A binder for this site on an SRPBCC domain-containing protein from Pseudomonadota has to meet two kinds of chemistry at once. The target's helices and strands offer many nonpolar side chains, while the neighbouring loops present acidic groups and backbone atoms that need polar partners if they are shielded from water.

Target sequence: MTTQTSVENGNLTVVRTYSAPIEKVFDAWIQTSKIKNWWGCAECTDVRSEVEPKVGGKYNHHMTIDTPAGQHEVEGFATLVEYDPPKRLAYTSNDIEDKMLITVDFVEVPEGTQVTLVHANIPDMKVQGDVKLSDVITGGWSAALEKLDIFLNSEKQAS

Starting design, a helical minibinder of 69 residues: SSEARRLYEEARKLSIKDFYRKLPDYSSRIKSQKDRFELMSLLLEYLKEQGEDSERAQRYLFFFLNDGF

Co-folded model of the target and the binder:
Amino acid sequence: MTTQTSVENGNLTVVRTYSAPIEKVFDAWIQTSKIKNWWGCAECTDVRSEVEPKVGGKYNHHMTIDTPAGQHEVEGFATLVEYDPPKRLAYTSNDIEDKMLITVDFVEVPEGTQVTLVHANIPDMKVQGDVKLSDVITGGWSAALEKLDIFLNSEKQAS
Amino acid sequence: SSEARRLYEEARKLSIKDFYRKLPDYSSRIKSQKDRFELMSLLLEYLKEQGEDSERAQRYLFFFLNDGF
């Protein structure tokens, strides 16, 4: 499976299909023991999460990141604003005032489960040379969703 | 923005070790998504001047400045 991406009007859409039942794919976004296996960037090594699976619930992630100066911790505080298991979840940052919104839809398909993620309201700007902010965010989500695929396949073998 | 530029000027005076230690503080001072990404852009150029790999810095600065998105 490959990740398909597009950006329109500041909204990044990322689509990937997983060879796993919808409940297993959805739970990988909610169960903290599963999130720790795929969340974050390549430099993230220790992920801990706090998830309250309801509208208004916590969706917090604590990450250790390897930098050239050593390991440093990052805390992300978010809130679930939509929660419709196993079909949909959405969350937004507690600390970012202009409502960076992530929505994730899960749909059963013949091949397994199609995940559609939308990262909304990305500013149209370059962050370094000709690299756009949307390029960085696209790369981040694509890498994370590939790690999720690896994790879900490893669960099939363990069960 | 003036806040992003102000924090950048503060950051570039630090040793690279102190710079990374201060990043969470910088992110907590800026609530606007646009202003955080302006700071990110300034910091990426600083890190490039310090010899860091830009692709790697793009990945982790995004997390430091965007609170787990």
């Amino acid at each position: 499976m490959t990740t398909q991406t597009s950006v329109e009007n500041g909204n990044l859409t990322v689509v990937r299909t997983y060879s796993a039942p919808i409940e297993k794919v959805f739970d990988a976004w909610i169960q903290t023991s599963k999130i720790k296996n795929w969340w974050g960037c390549a430099e993230c090594t220790d992920v801990r999460s706090e998830v309250e699976p309801k509208v208004g619930g916590k969706y917090n992630h604590h990450m250790t990141i390897d930098t050239p100066a050593g390991q440093h911790e990052v805390e992300g505080f978010a809130t679930l604003v939509e929660y419709d298991p196993p079909k949909r979840l959405a969350y937004t940052s507690n600390d970012i005032e202009d409502k960076m919104l992530i929505t994730v839809d899960f749909v059963e398909v013949p091949e397994g489960t199609q995940v559609t993620l939308v990262h909304a309201n990305i500013p149209d700007m370059k962050v370094q040379g000709d690299v756009k902010l949307s390029d960085v965010i696209t790369g981040g989500w694509s890498a994370a969703l590939e790690k999720l695929d690896i994790f879900l396949n490893s669960e099939k073998q363990a069960s | 923005s003036s806040e992003a530029r102000r924090l950048y000027e503060e950051a570039r005076k630090l040793s690279i070790k102190d710079f990374y230690r201060k990043l969470p503080d910088y992110s907590s001072r800026i609530k606007s998504q646009k202003d955080r990404f302006e700071l990110m852009s300034l910091l990426l150029e600083y890190l490039k001047e310090q010899g860091e790999d830009s692709e790697r810095a793009q990945r982790y600065l995004f997390f430091f400045l965007n609170d787990g998105f």

All structures, and all verdicts on whether a mutation helps, harms or leaves binding alone, are computed rather than measured. Target residues are labelled as such, and all others belong to the binder.

## Mutant 1: E52D+R56Y

In the starting design, loop residue E52 rests on target P68, while R56 in helix 4 forms a salt bridge with target E43 and a hydrogen bond to the backbone of target D66. The mutant is less likely to bind, by the model. D52 only grazes target P68, and Y56 lies against target E43 without either polar bond, which probably contributes to the decline.

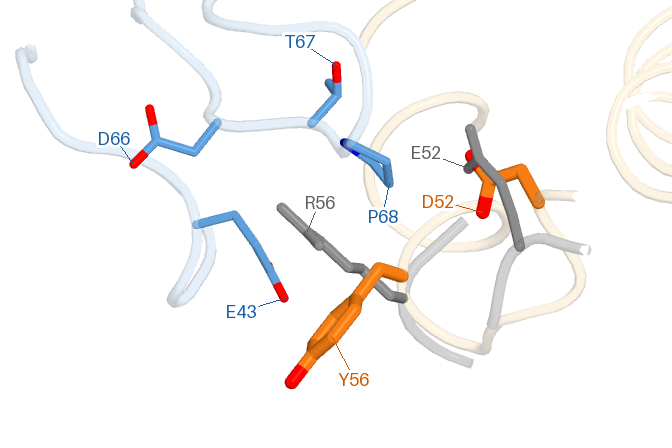
R56Y+E52D beside target E43, D66, T67 and P68, with old side chains gray, new ones orange and target residues blue. Each close-up shows one of several predicted models, with close polar atoms joined by dashes; the text follows the consensus of the predictions, so the two can differ.

## Mutant 2: K31E+F63W

Loop residue K31 touches target E97 and pairs with its backbone; F63 in helix 4 covers target G40, C41 and M63. The model rates binding as less likely than for the starting design. E31 keeps only the backbone bond, W63 adds target I65, and Q33 loses its hydrogen bonds. Either a carboxylate beside an acidic loop or the larger ring could be responsible.

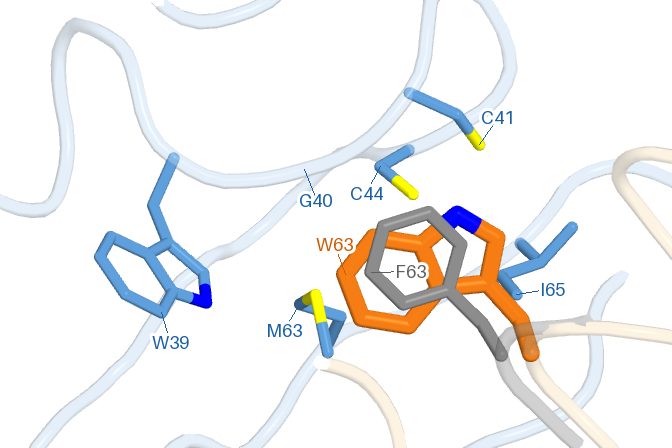
F63W among target G40, C41, M63 and I65.

## Mutant 3: L44E+E45I+R56W

In helix 3, L44 lies against target V127 and Q128, and E45 skims target Q128 and G129; R56 pairs with target E43. Predicted binding becomes far less likely. E44 loses target V127, I45 finds no lasting partner, and W56 touches target E43 and T67 without a salt bridge. Giving up nonpolar packing and a charge pair together plausibly explains the large drop.

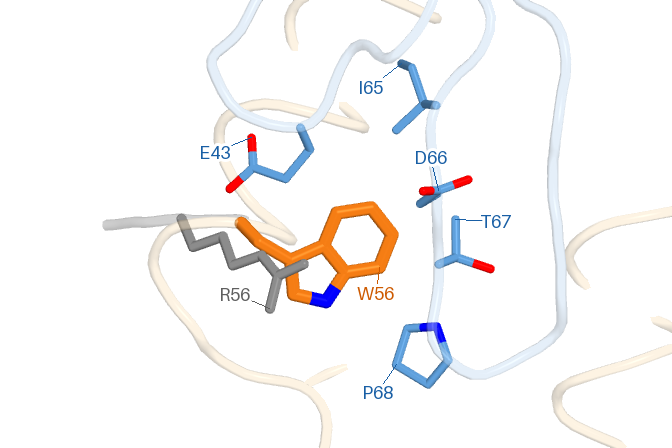
R56W next to target E43, D66 and T67.

## Mutant 4: F37R+M40V+E45N

F37 in helix 3 sits among target M100, P123, M125 and L133, whereas M40 only brushes target V136, and E45 target Q128 and G129. By the model, this mutant is far less likely to bind. It cannot be placed reliably, so its contacts are unknown. A charged arginine in a nonpolar patch is the leading suspect, although its effect is not isolated.

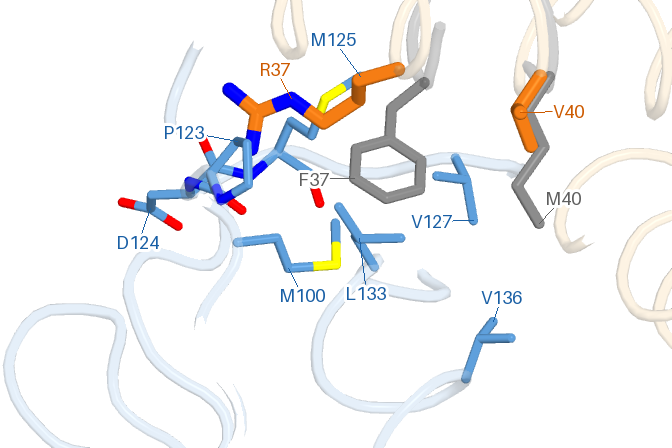
F37R+M40V laid onto the earlier design's pose, near target M100, M125, L133 and V136.

## Mutant 5: Q33V+S41L

Q33 in helix 3 contacts target I96, M100 and P123 and hydrogen-bonds to target D98 and N121. Further along, S41 bonds to the backbone of target V127. The computed likelihood of binding falls steeply. V33 loses the bond to target N121, and L41 reaches target M125 and V127 while L44 loses its packing. Leucine may be wedging the helix away from the target loop.

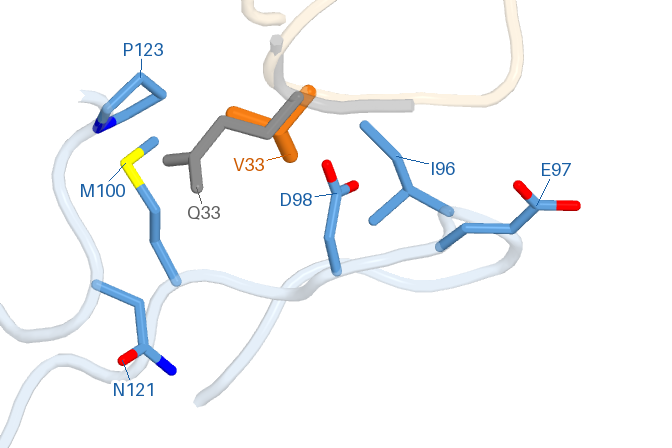
Q33V with target I96, D98, M100 and N121.

## Mutant 6: Y60L+D67N

Y60 in helix 4 leans on target I65 and P68, and loop residue D67 lies near the like-charged target D95. The mutant is about as likely to bind, by the model, and is not kept. L60 shifts to target E43 and T67, and N67 makes only faint contacts. Relief of charge repulsion may offset hydrogen bonds lost at Q33 and S54.

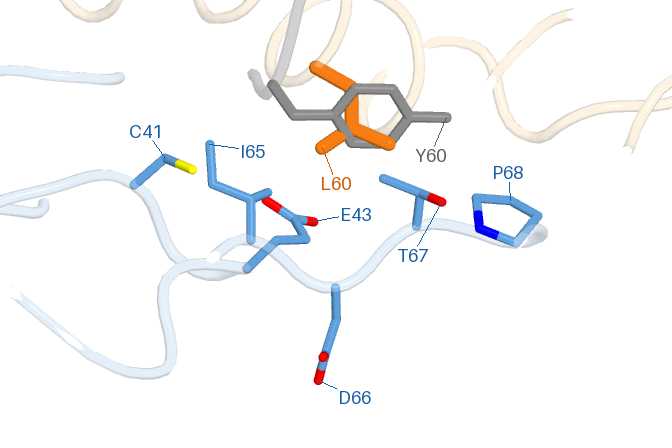
Y60L near target E43, I65, T67 and P68.

## Mutant 7: K17R+R36L

K17 in helix 2 is at the fringe of target A69 and H72, as R36 in helix 3 is of target D95 and I96. The predicted chance of binding is essentially unchanged, and the starting design remains the best design so far. Both new side chains stay marginal, which probably explains the tolerance.

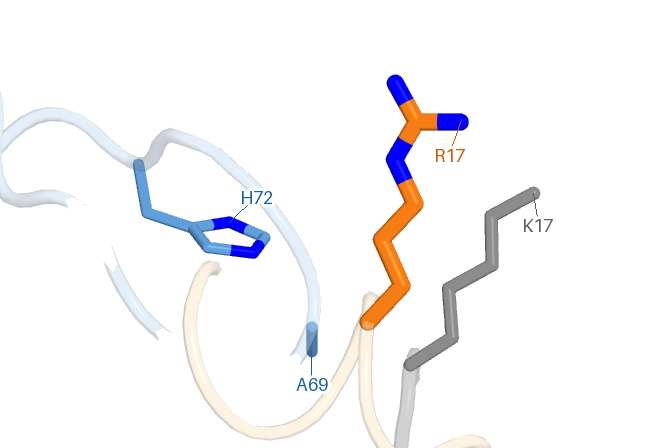
K17R beside target A69 and H72.

## Mutant 8: S41L+R56L

S41 bonds to the backbone of target V127, and R56 to target E43 and D66. The model finds this pair of leucines far less likely to bind and gives no dependable arrangement for the complex. Neither side chain can hydrogen-bond, so two separate attachments may fail together, with possible crowding at position 41.

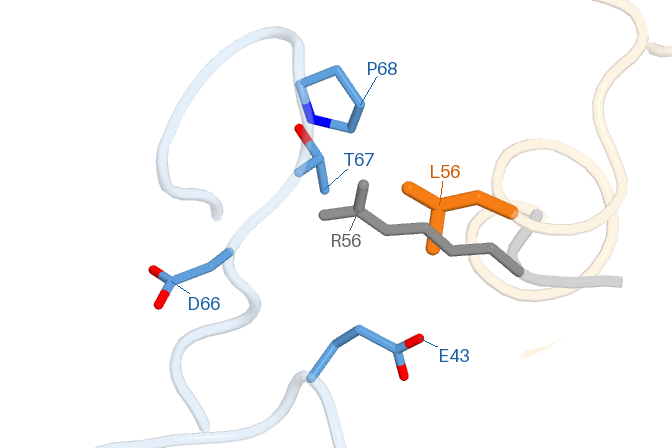
R56L with target E43, D66, T67 and P68.

## Mutant 9: Y20A+S41W

Y20 in helix 2 spans target T67, P68, A69 and H72, and S41 sits against target V127. Binding is much less likely, by the model, and the binder's position is uncertain. Alanine presumably gives up the ring's broad contact, while tryptophan may be too large for the space that serine occupies.

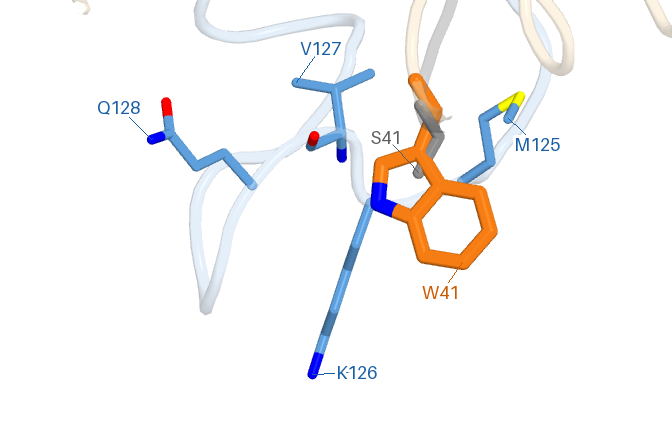
S41W beside target M125, K126, V127 and Q128.

## Mutant 10: Q33V+E45T

Q33 hydrogen-bonds to target D98 and N121, while E45 lies at the edge of target Q128 and G129. The modelled chance of binding drops sharply. V33 keeps the nonpolar contacts but neither bond, and T45 has no stable contact. Valine lacks a polar group, and both new residues are β-branched, which may unsettle helix 3.

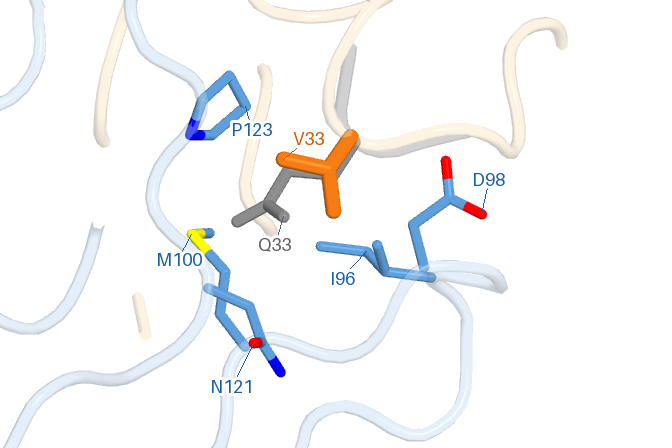
Q33V among target I96, D98, N121 and P123.

## Mutant 11: E45Q+N66L

E45 lightly contacts target Q128 and G129, and N66 in helix 4 rests on target M100. This mutant is less likely to bind, by the model. Q45 has no persistent partner, and L66 leaves target M100 and hardly reaches target L133. The added nonpolar surface apparently gains little packing, and Q33 also loses its bond to target N121.

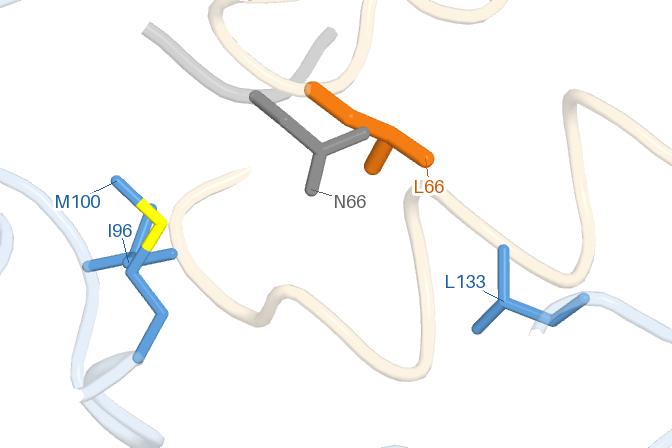
N66L near target I96, M100 and L133.

## Mutant 12: E52Y+R56Q+F63W

E52 touches target P68, R56 pairs with target E43, and F63 covers target G40, C41 and M63. The model judges binding less likely. All three replacements keep those neighbours, but Q56 lacks the salt bridge and the bond to target D66. That loss is the most visible explanation, though the larger rings may contribute.

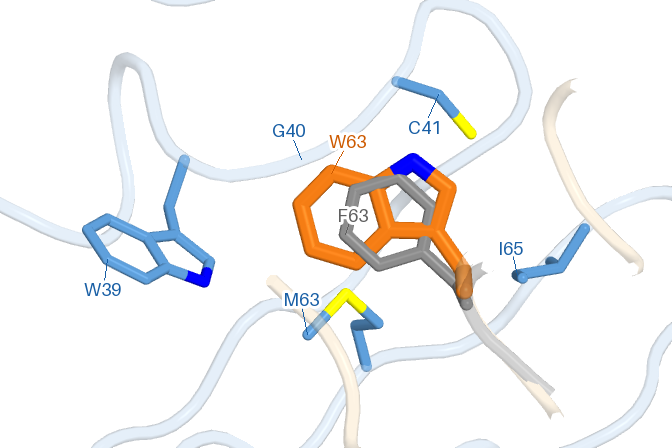
F63W with target W39, G40, C41 and M63.

## Mutant 13: S32T+S41A

S32, in the loop before helix 3, grazes target D98, and S41 hydrogen-bonds to the backbone of target V127. The mutant is more likely to bind, by the model, and becomes the best design so far. T32 skims target I96 and E97, A41 still touches target V127, and E45 gains a hydrogen bond to target Q128. Taken with the leucine and tryptophan mutants, this suggests that small size matters more than a hydroxyl at position 41, although S32T may share the credit.

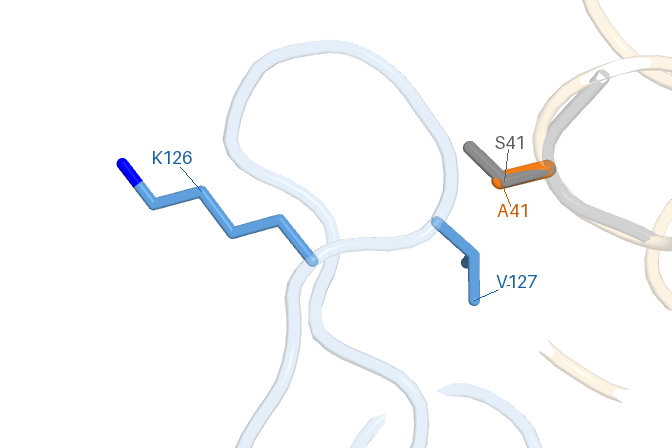
S41A beside target K126 and V127.

## Mutant 14: K17L+F63Y

In the design carrying S32T+S41A, K17 brushes target A69 and H72, and F63 contacts target G40, C41, C44 and M63. The predicted likelihood of binding falls, so neither mutation is kept. Y63 gains a bond to the backbone of target C41, and L17 takes over from I16 on target A69, while E45 loses its bond to target Q128. These exchanges do not clearly explain the result.

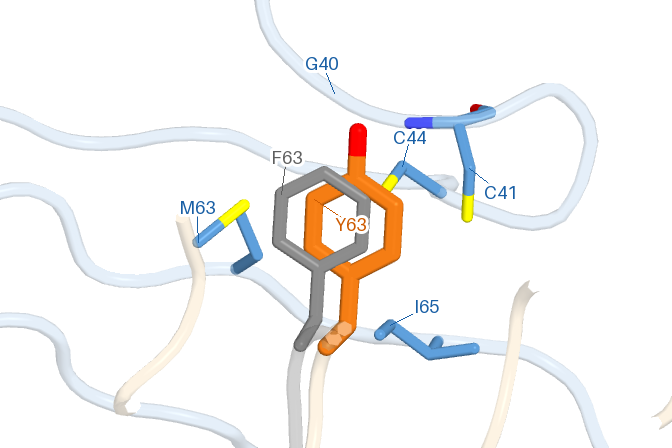
F63Y among target G40, C41, C44 and M63.

## Mutant 15: K34R+F62Y

K34 in helix 3 only just reaches target P123, and F62 in helix 4 lies on target L133 and I137. Binding becomes more likely, by the model, and both mutations join the best design so far. Y62 keeps the same packing, R34 loosely borders target P123 to M125, and Q33 trades a backbone partner, target D98, for target E97. The contacts offer no clear cause for the gain.

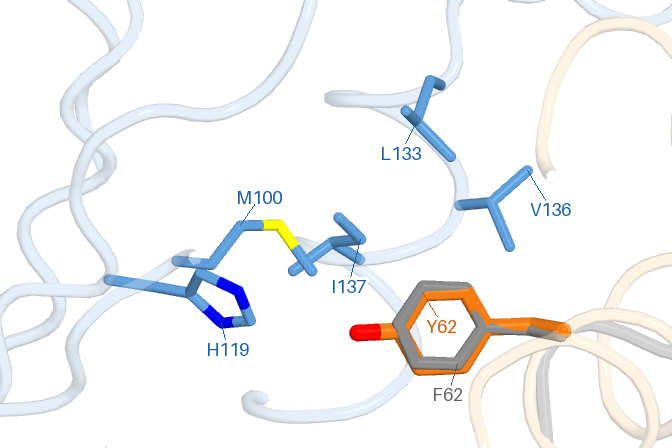
F62Y near target H119, L133, V136 and I137.

## Mutant 16: Q33N+E38K+D67G

Q33 now touches target I96 and pairs with the backbone of target E97. E38 in helix 3 grazes target M125, and D67 skirts target V74 to F77. The model rates this mutant more likely to bind, and all three mutations are carried forward. N33 and the backbone of R34 hydrogen-bond to target D98, while K38 and G67 remain peripheral. The shorter amide may fit this loop better, and removing two carboxylates may suit an acidic site.

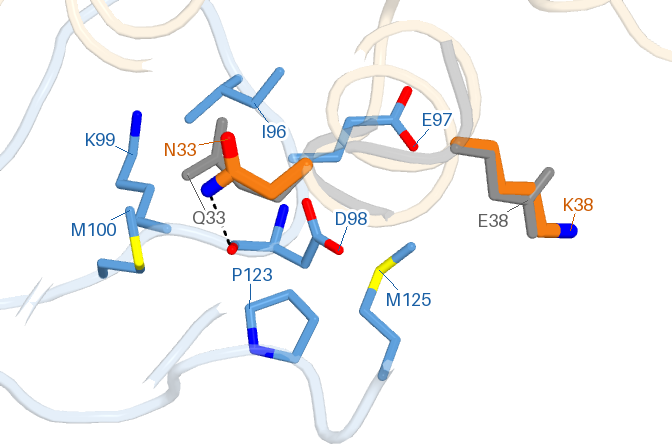
Q33N+E38K with target I96, E97, D98 and M125.

## Mutant 17: R34F+R56L

R34 bonds through its backbone to target D98, and R56 forms the salt bridge with target E43. Compared with the best design so far, the mutant is less likely to bind, by the model. F34 preserves the backbone bond, but L56 scarcely reaches target E43. The lost salt bridge and reduced positive charge are the likely costs.

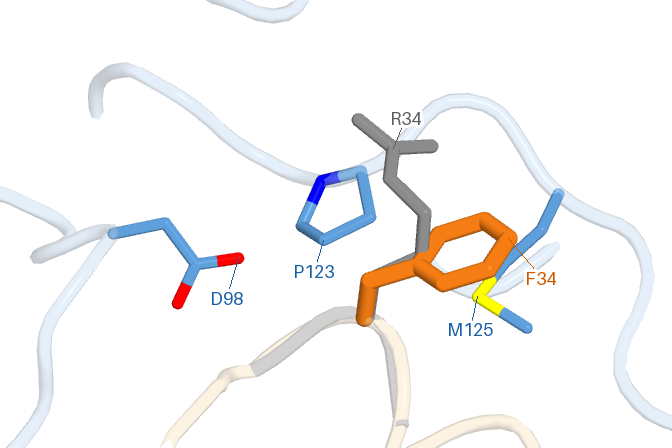
R34F beside target D98, P123 and M125.

## The final design

The overall best is mutant 16, which carries S32T+Q33N+K34R+E38K+S41A+F62Y+D67G. By the model, it is far more likely to bind than the starting design, and its interface is predicted with confidence.

Final sequence: SSEARRLYEEARKLSIKDFYRKLPDYSSRIKTNRDRFKLMALLLEYLKEQGEDSERAQRYLYFFLNGGF

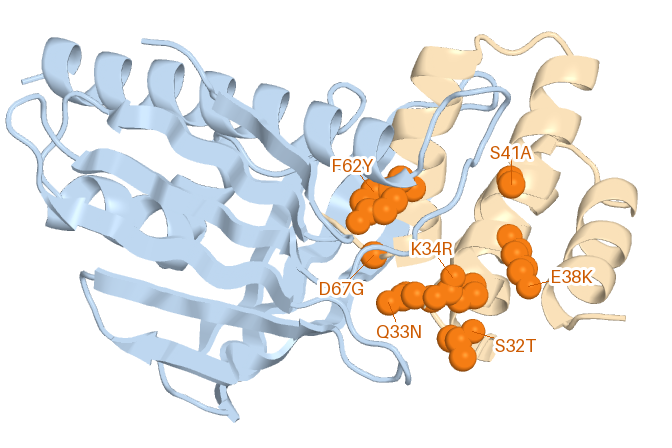
The whole final complex, with the target pale blue, the binder pale orange and side chains that differ from the start as orange spheres.

## What the predictions favor

Every mutant combines several mutations, so preferences at single positions are inferences. The predicted interface rests on aromatic and nonpolar side chains: F37 on target M100, M125 and L133, L44 on target V127, Y62 on target L133, V136 and I137, and F63 on target G40, C41 and M63. Y20, Y60 and F64 cover the target's stretch from I65 to V74, and F69 reaches target W39 and W141.

Around this core, the predictions favor arginine at 56, which joins R59 in pairing with target E43, and an amide at 33, where asparagine bonds to target D98. They also favor a small residue at 41, hydrogen-bond partners for target Q128 at 45, 54 and 58, and possibly less negative charge at 38 and 67.

The changes to avoid are those seen only in mutants predicted to be less likely to bind. The repeated cases are bulk at 41, valine at 33, tryptophan or tyrosine at 63, and replacement of R56 or E45. On thinner evidence, the predictions also favor keeping the ring at 20 and keeping charge away from 37 and 44.